Substitutions in a nanobody against an L7Ae-family ribosomal protein

The surface covered by our nanobody consisted of an exposed strand, a charged helix on one side of it, and the two ends of the target's chain on the other. The target was a Eubacteriales protein of the ribosomal L7Ae/L30e/S12e/Gadd45 family. Every structure and outcome here was predicted by a model, and none was measured in an assay.

The target sequence: MQKNKLLSMLGIAKRAGALSMGHDAAVNSLFSKKAEAIVLACDVSQRAERDMRILAEKHGSGVCVFRADITMEEIFLACGYKAGILAVCNPEFSKKIISLINE

The starting nanobody: QVQLQESGGGLVQAGDSLRLSCTTSGSISRFATMGWFRQAPGEEREFGASISWGGDTYYADSVKGRFTISRDNAKNTVYLQMNSLKAEDTAVYYCAASYAYDPSDEEYVAYWGQGTQVTVSS

Computed backbone of the complex, before any changes:
């Protein structure tokens, strides 16, 4: 995983309005069909992880859930907002973010 | 870089059991999913089994009830217990680690092992 590039891209996605941050924002993005991918911080609770995974399966229509090796504090430093659950709401940002997670 | 190393493959008779192991060079708890794919001669690589970070397990229909995936986080190791082996289980078995929770989609596999051969004689 390309951690520093991933955090930089999340910051860019946030400023471009392509990132929904936090549980309620991510859930709204799933229900409105705006979410292209869900990214979980590695320090999110097992309960939050399970709940988000179940919701994406039921309502996400093929939206994939990722657990990235980044913390909520690192997300805060990159994006200016602390959250453990992110929805990526743009197809091009989603492709770039997934690529950086898997590199 | 994370390195995955499989072991436990070999030649067995139909009906036999084998246990595959996959050890990582880092903590397996950093991944959303660890699992096994397999590739028979002349065929596409296919999903076998996976285990999520939360402990949920998933199996391809062709191995359900015969194969069991498990893990030991302290040893950074994932196991595939293969019982009631059939000739059709002959394949190279690949360990896979993913940051995605999709258990069957190899597109999102971040790291692959080198593979271990399992051969089941009739």
């Amino acid at each position: 995983m390309q951690k520093n590039k991933l955090l930089s891209m999340l910051g860019i996605a946030k400023r471009a309005g392509a990132l929904s941050m936090g549980h309620d924002a991510a859930v709204n993005s799933l229900f409105s069909k705006k979410a292209e991918a869900i990214v979980l911080a590695c320090d999110v609770s097992q309960r939050a992880e399970r709940d988000m995974r179940i919701l994406a399966e039921k309502h996400g229509s093929g939206v994939c859930v990722f657990r990235a090796d980044i913390t909520m504090e690192e997300i805060f430093l990159a994006c200016g907002y602390k959250a453990g659950i992110l929805a990526v709401c743009n197809p091009e940002f989603s492709k770039k973010i997934i690529s950086l997670i898997n590199e | 870089q994370v390195q995955l190393q499989e072991s436990g493959g070999g030649l067995v008779q139909a009906g036999d059991s084998l246990r595959l192991s996959c050890t990582t060079s880092g903590s397996i708890s950093r991944f959303a999913t660890m699992g096994w794919f397999r590739q028979a001669p002349g065929e596409e690589r296919e999903f076998g089994a996976s285990i999520s970070w939360g402990g949920d397990t998933y199996y391809a229909d062709s191995v359900k009830g015969r194969f069991t995936i498990s893990r030991d986080n302290a040893k950074n190791t994932v196991y595939l217990q293969m019982n009631s082996l059939k000739a059709e289980d002959t394949a190279v078995y690949y360990c896979a680690a993913s940051y995605a929770y999709d258990p069957s989609d190899e597109e999102y596999v971040a790291y692959w092992g080198q593979g271990t051969q399992v051969t089941v004689s009739s």

Residues are numbered sequentially along each chain, without an antibody numbering scheme. At the outset, the binder's CDR3 lay along target residues Cys64 to Arg67, CDR1 met Arg67 and Asp69, and CDR2 faced the helix carrying Gln46, Glu49 and Arg53.

1. We begin with leucine in place of Tyr99 in CDR3, a mutant far inferior to the start by the score. The tyrosine had packed against the target's Met1, Arg67 and Ile101, with a backbone hydrogen bond to Arg67. With leucine, no reliable pose emerged, suggesting that a smaller aliphatic group could not replace the broad ring.

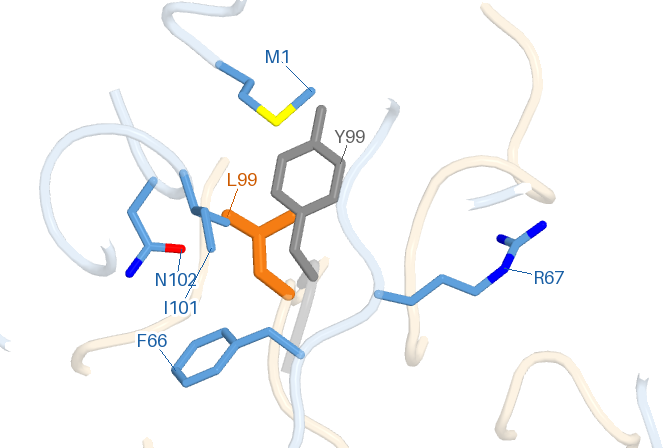
Leucine (new, orange) in place of Tyr99 (old, gray), laid onto the earlier pose beside target residues Met1, Arg67 and Ile101 (blue). These views use one predicted model apiece and draw its polar contacts as dashes; the text counts only contacts that most of the models share.

2. Tryptophan in place of Phe31 in CDR1 was expected to reduce affinity sharply. Phenylalanine had only grazed the target's Arg67, yet the mutant could not be placed with confidence. So faint a contact does not explain this; perhaps the larger ring disturbed the loop.

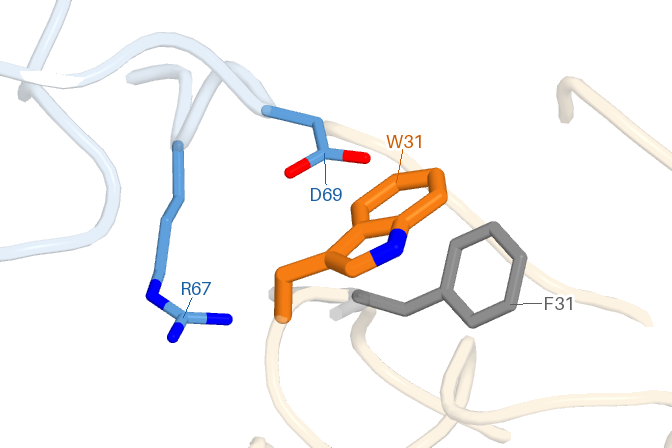
Tryptophan in place of Phe31, laid onto the earlier pose near target Arg67 and Asp69.

3. The next mutant combined tryptophan in place of Phe31, phenylalanine in place of Tyr101 and histidine in place of Tyr108, and was far inferior by the score. In CDR3, Tyr101 had hydrogen-bonded to the target's Glu49, and Tyr108 had covered Cys64, Phe66 and Ile98. The pose became uncertain, but since Trp31 alone did that, we learned little about the tyrosines.

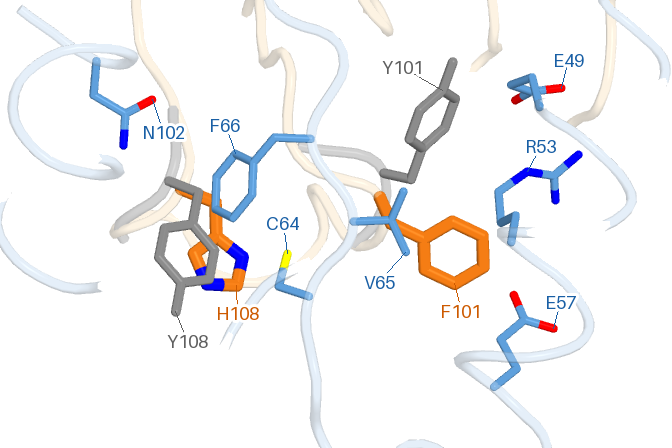
Phenylalanine at 101 and histidine at 108, overlaid on the earlier pose with target Glu49, Arg53, Cys64 and Phe66.

4. With serine in place of Asp56, arginine in place of Tyr99 and proline in place of Ala110, predicted affinity fell steeply. Serine could not keep Asp56's salt bridge to the target's Arg53, Arg99 put positive charge where tyrosine had met Arg67, and proline restricted the CDR3 backbone. Any of these might account for the lack of a dependable pose.

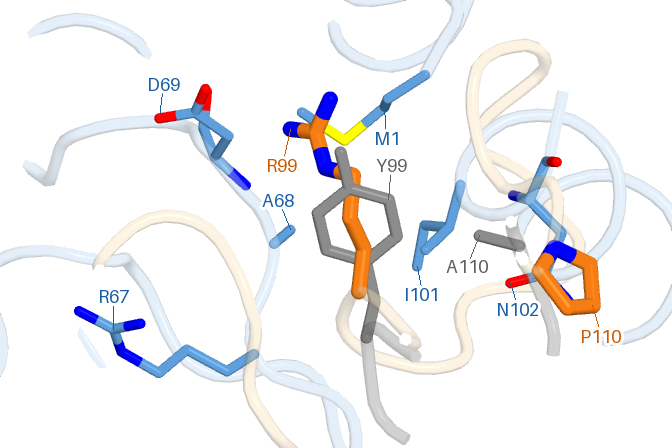
Arginine at 99 and proline at 110, overlaid on the earlier pose with target Met1, Arg67 and Asn102.

5. Lysine in place of Phe31, phenylalanine in place of Tyr99 and leucine in place of Tyr111 together were expected to reduce affinity greatly. Lysine brought a like charge toward the target's Arg67, position 99 lost its hydroxyl, and leucine could not reproduce Tyr111's hydrogen bond to the Met1 backbone. No convincing complex formed, and the causes could not be separated.

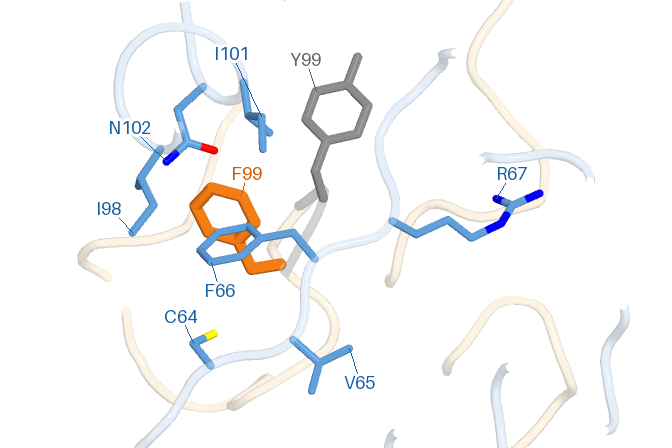
Phenylalanine in place of Tyr99, overlaid on the earlier pose with target Phe66, Arg67 and Ile101.

6. Proline in place of Asp102 in CDR3 was far superior by the score and became the best design so far. Aspartate had merely brushed the target's Cys64, whereas proline packed against it. A nonpolar ring probably suited cysteine better than a carboxylate did, and it may also have stiffened the loop.

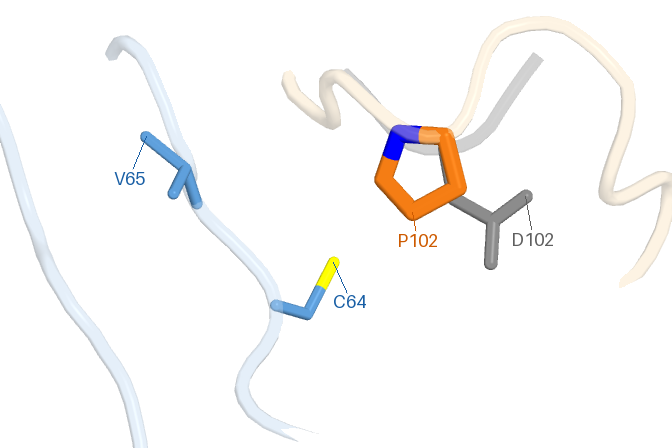
Proline in place of Asp102, with target Cys64 and Val65.

7. On that background, lysine in place of Tyr101 was expected to reduce affinity severely. Tyrosine had packed against the target's Glu49, Arg53, Val65 and Arg67, hydrogen-bonding to Glu49 and, backbone to backbone, to Val65. Lysine left the pose unresolved. It might have paired with Glu49, but presumably lacked the flat surface and was repelled by the arginines.

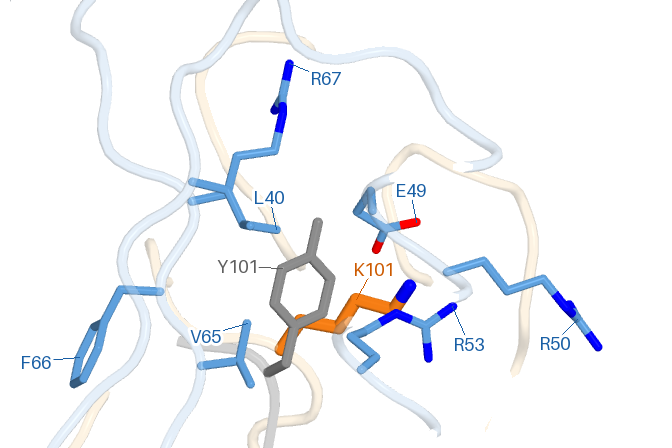
Lysine in place of Tyr101, laid onto the earlier pose among target Glu49, Arg53, Val65 and Arg67.

8. Threonine in place of Ser52 in CDR2 left the score about level. Serine had made no lasting contact; threonine just reached the target's Arg53, and the binder's Gly54 gained a backbone hydrogen bond to Arg50. These additions apparently counted for little, and Ser52 stayed.

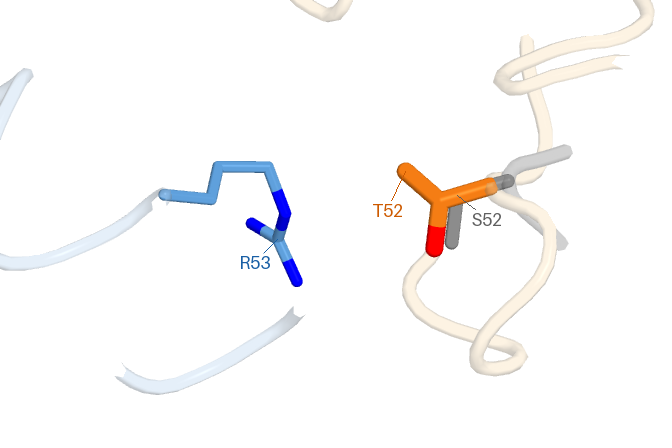
Threonine in place of Ser52, with target Arg53.

9. Leucine in place of Ala110 in CDR3 proved far inferior by the score. Alanine had scarcely met the target's Asn102, and leucine yielded no trustworthy pose. Little contact was there to lose, so crowding or a shifted loop seemed the likelier cause.

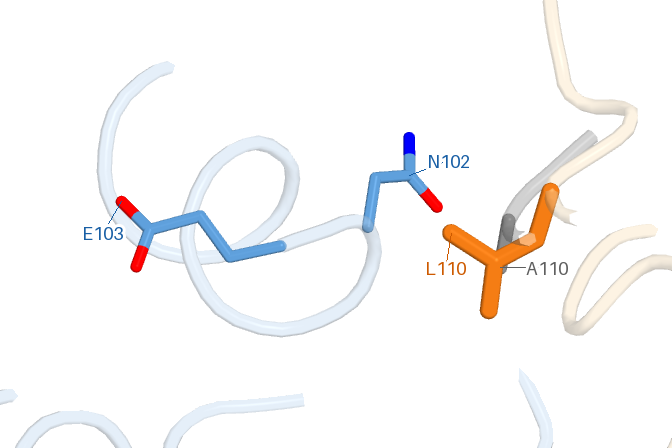
Leucine in place of Ala110, with target Asn102 and Glu103.

10. Lysine in place of Glu107 in CDR3 was expected to enhance affinity, and joined Pro102 in the best design so far. Glutamate had no steady partner, and lysine only skimmed the target's Asn102. That hardly explains the gain, though reversing the charge may have suited the acidic end of the target's chain.

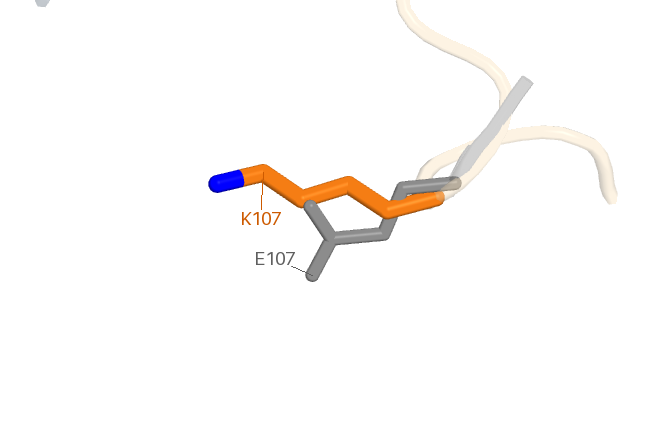
Lysine in place of Glu107, with no target residue close enough to draw.

11. By the score, phenylalanine in place of Tyr111 in CDR3 was inferior. The hydrogen bond to the backbone of the target's Met1 disappeared, and the ring kept no steady contact. Because only a hydroxyl had been removed, that group appeared to be what tethered this residue.

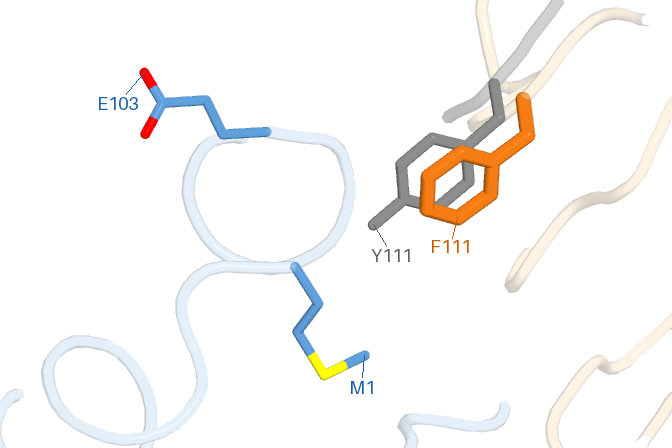
Phenylalanine in place of Tyr111, with target Met1 and Glu103.

12. Serine in place of Trp53, with isoleucine in place of both Tyr99 and Tyr101, was expected to reduce affinity drastically. Trp53 in CDR2 had rested on the target's Ser45, Gln46, Glu49 and Arg67, and both tyrosines had lain along the strand. Stripping away all these rings plausibly cost the mutant its defined pose, though no single substitution could be blamed.

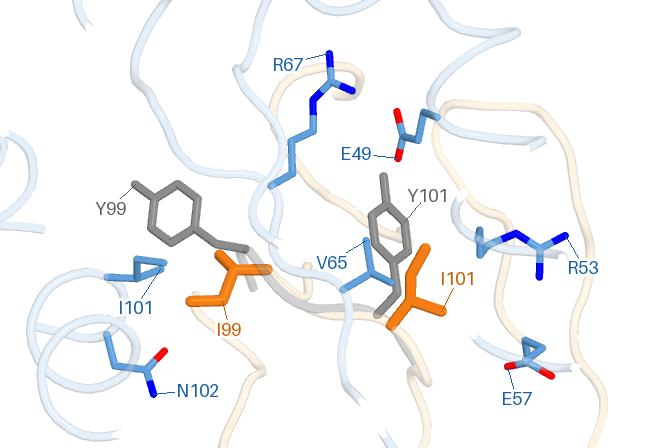
Isoleucines at 99 and 101, with target Glu49, Arg53, Val65, Arg67 and Ile101.

13. Leucine in place of Tyr111, now alone, was inferior by the score. Like phenylalanine, it lost the bond to the target's Met1 and found no other partner. Hydrophobic bulk of either shape seemed a poor substitute for a hydrogen-bond donor.

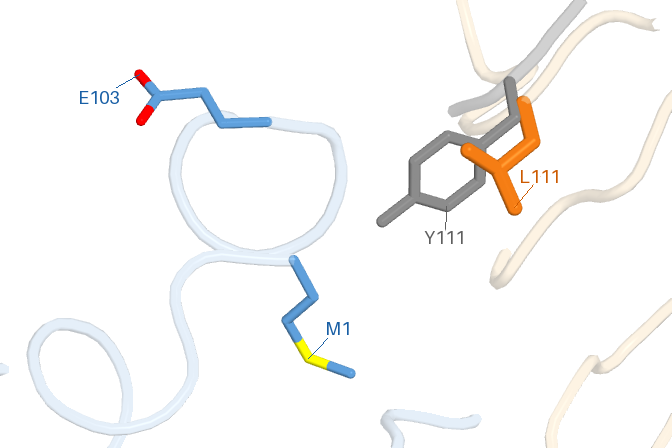
Leucine in place of Tyr111, with target Met1 and Glu103.

14. Arginine in place of Ser29, glutamate in place of Gly54 and leucine in place of Asp105 were jointly expected to enhance affinity, and all entered the best design so far. Arg29 kept CDR1's backbone bond to the target's Arg67. Where glycine had grazed Gln46 and Arg50, Glu54 packed on Gln46 and formed a salt bridge with Arg53, despite the like charge of Glu49 nearby. Leu105 lightly touched Cys64, where aspartate had made no steady contact. The binder's Trp53 also gained a hydrogen bond to Glu49 and lost its packing on Ser45. The salt bridge was an attractive explanation, but was never isolated.

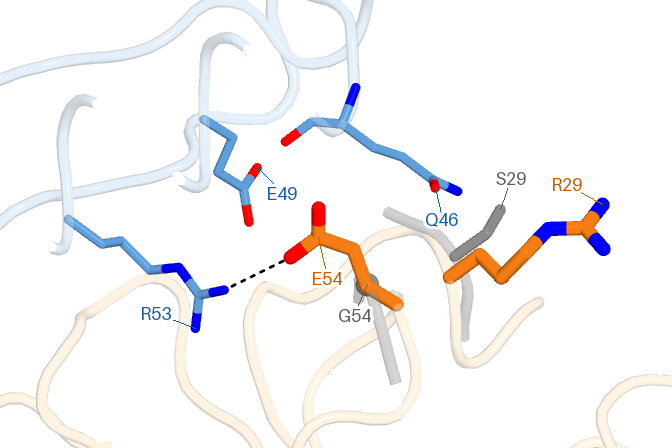
Glutamate at 54 and arginine at 29, with target Gln46, Glu49 and Arg53.

15. A mutant with tyrosine in place of Trp53, leucine in place of Tyr108 and histidine in place of Ala110 was far inferior by the score. It altered the ring bonded to the target's Glu49, shrank the cover over Cys64, Phe66 and Ile98, and enlarged a position where leucine had fared badly. No credible pose remained, and each substitution was a suspect.

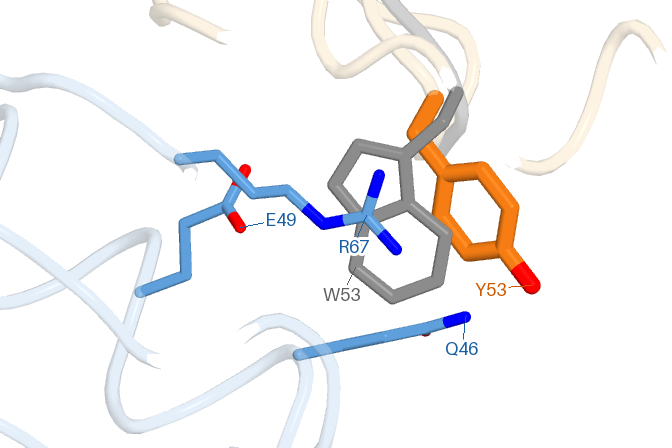
Tyrosine in place of Trp53, laid onto the earlier pose with target Gln46, Glu49 and Arg67.

16. Serine in place of Arg29, a reversion, left expected affinity essentially unchanged, and arginine was retained. Both residues bonded to the target's Arg67 through the backbone, so the side chain seemed unimportant. The gain in mutant 14 therefore probably came from Glu54, Leu105 or both.

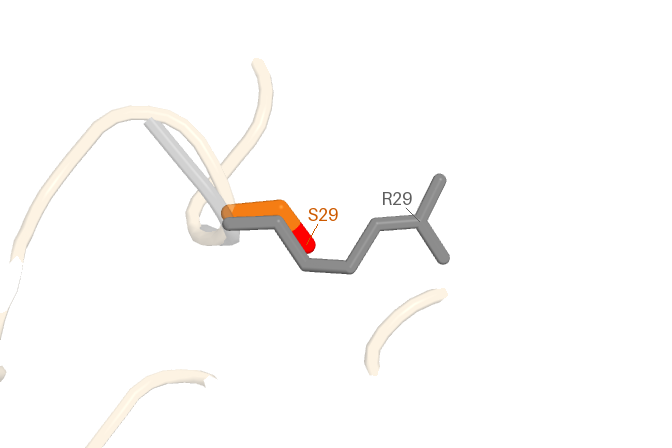
Serine in place of Arg29, with no target residue close enough to draw.

The best design overall was mutant 14, carrying Arg29, Glu54, Pro102, Leu105 and Lys107. It was far superior to the start by the score, and its interface was predicted with confidence.

Its sequence: QVQLQESGGGLVQAGDSLRLSCTTSGSIRRFATMGWFRQAPGEEREFGASISWEGDTYYADSVKGRFTISRDNAKNTVYLQMNSLKAEDTAVYYCAASYAYPPSLEKYVAYWGQGTQVTVSS

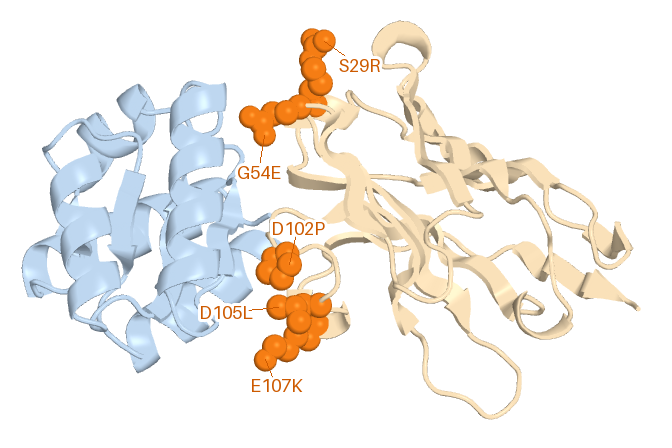
The final complex, with the target pale blue, the binder pale orange and the side chains that differ from the start as orange spheres.

What, then, did this target want? The predictions favored a CDR3 paired backbone to backbone with the target's Val65 and Arg67, with tyrosines at binder positions 99 and 101. Binder Ala100 and Tyr108 covered the hydrophobic patch around target Phe66, proline at 102 suited Cys64, and Tyr111 supplied a hydroxyl to the Met1 backbone. Lysine was preferred to glutamate at 107.

On the helix, the favored design set Trp53 against the target's Gln46 and Glu49, with acidic Glu54 and Asp56 facing Arg53. Asp56 also reached target Arg50, and binder Tyr58 hydrogen-bonded to Arg53. CDR1 held the target's Arg67 through its backbone and Asp69 through Arg30.

The predictions argued against leucine at binder position 99, lysine at 101, losing the hydroxyl at 111, and enlarging Phe31 or Ala110, however lightly those two seemed to touch the target.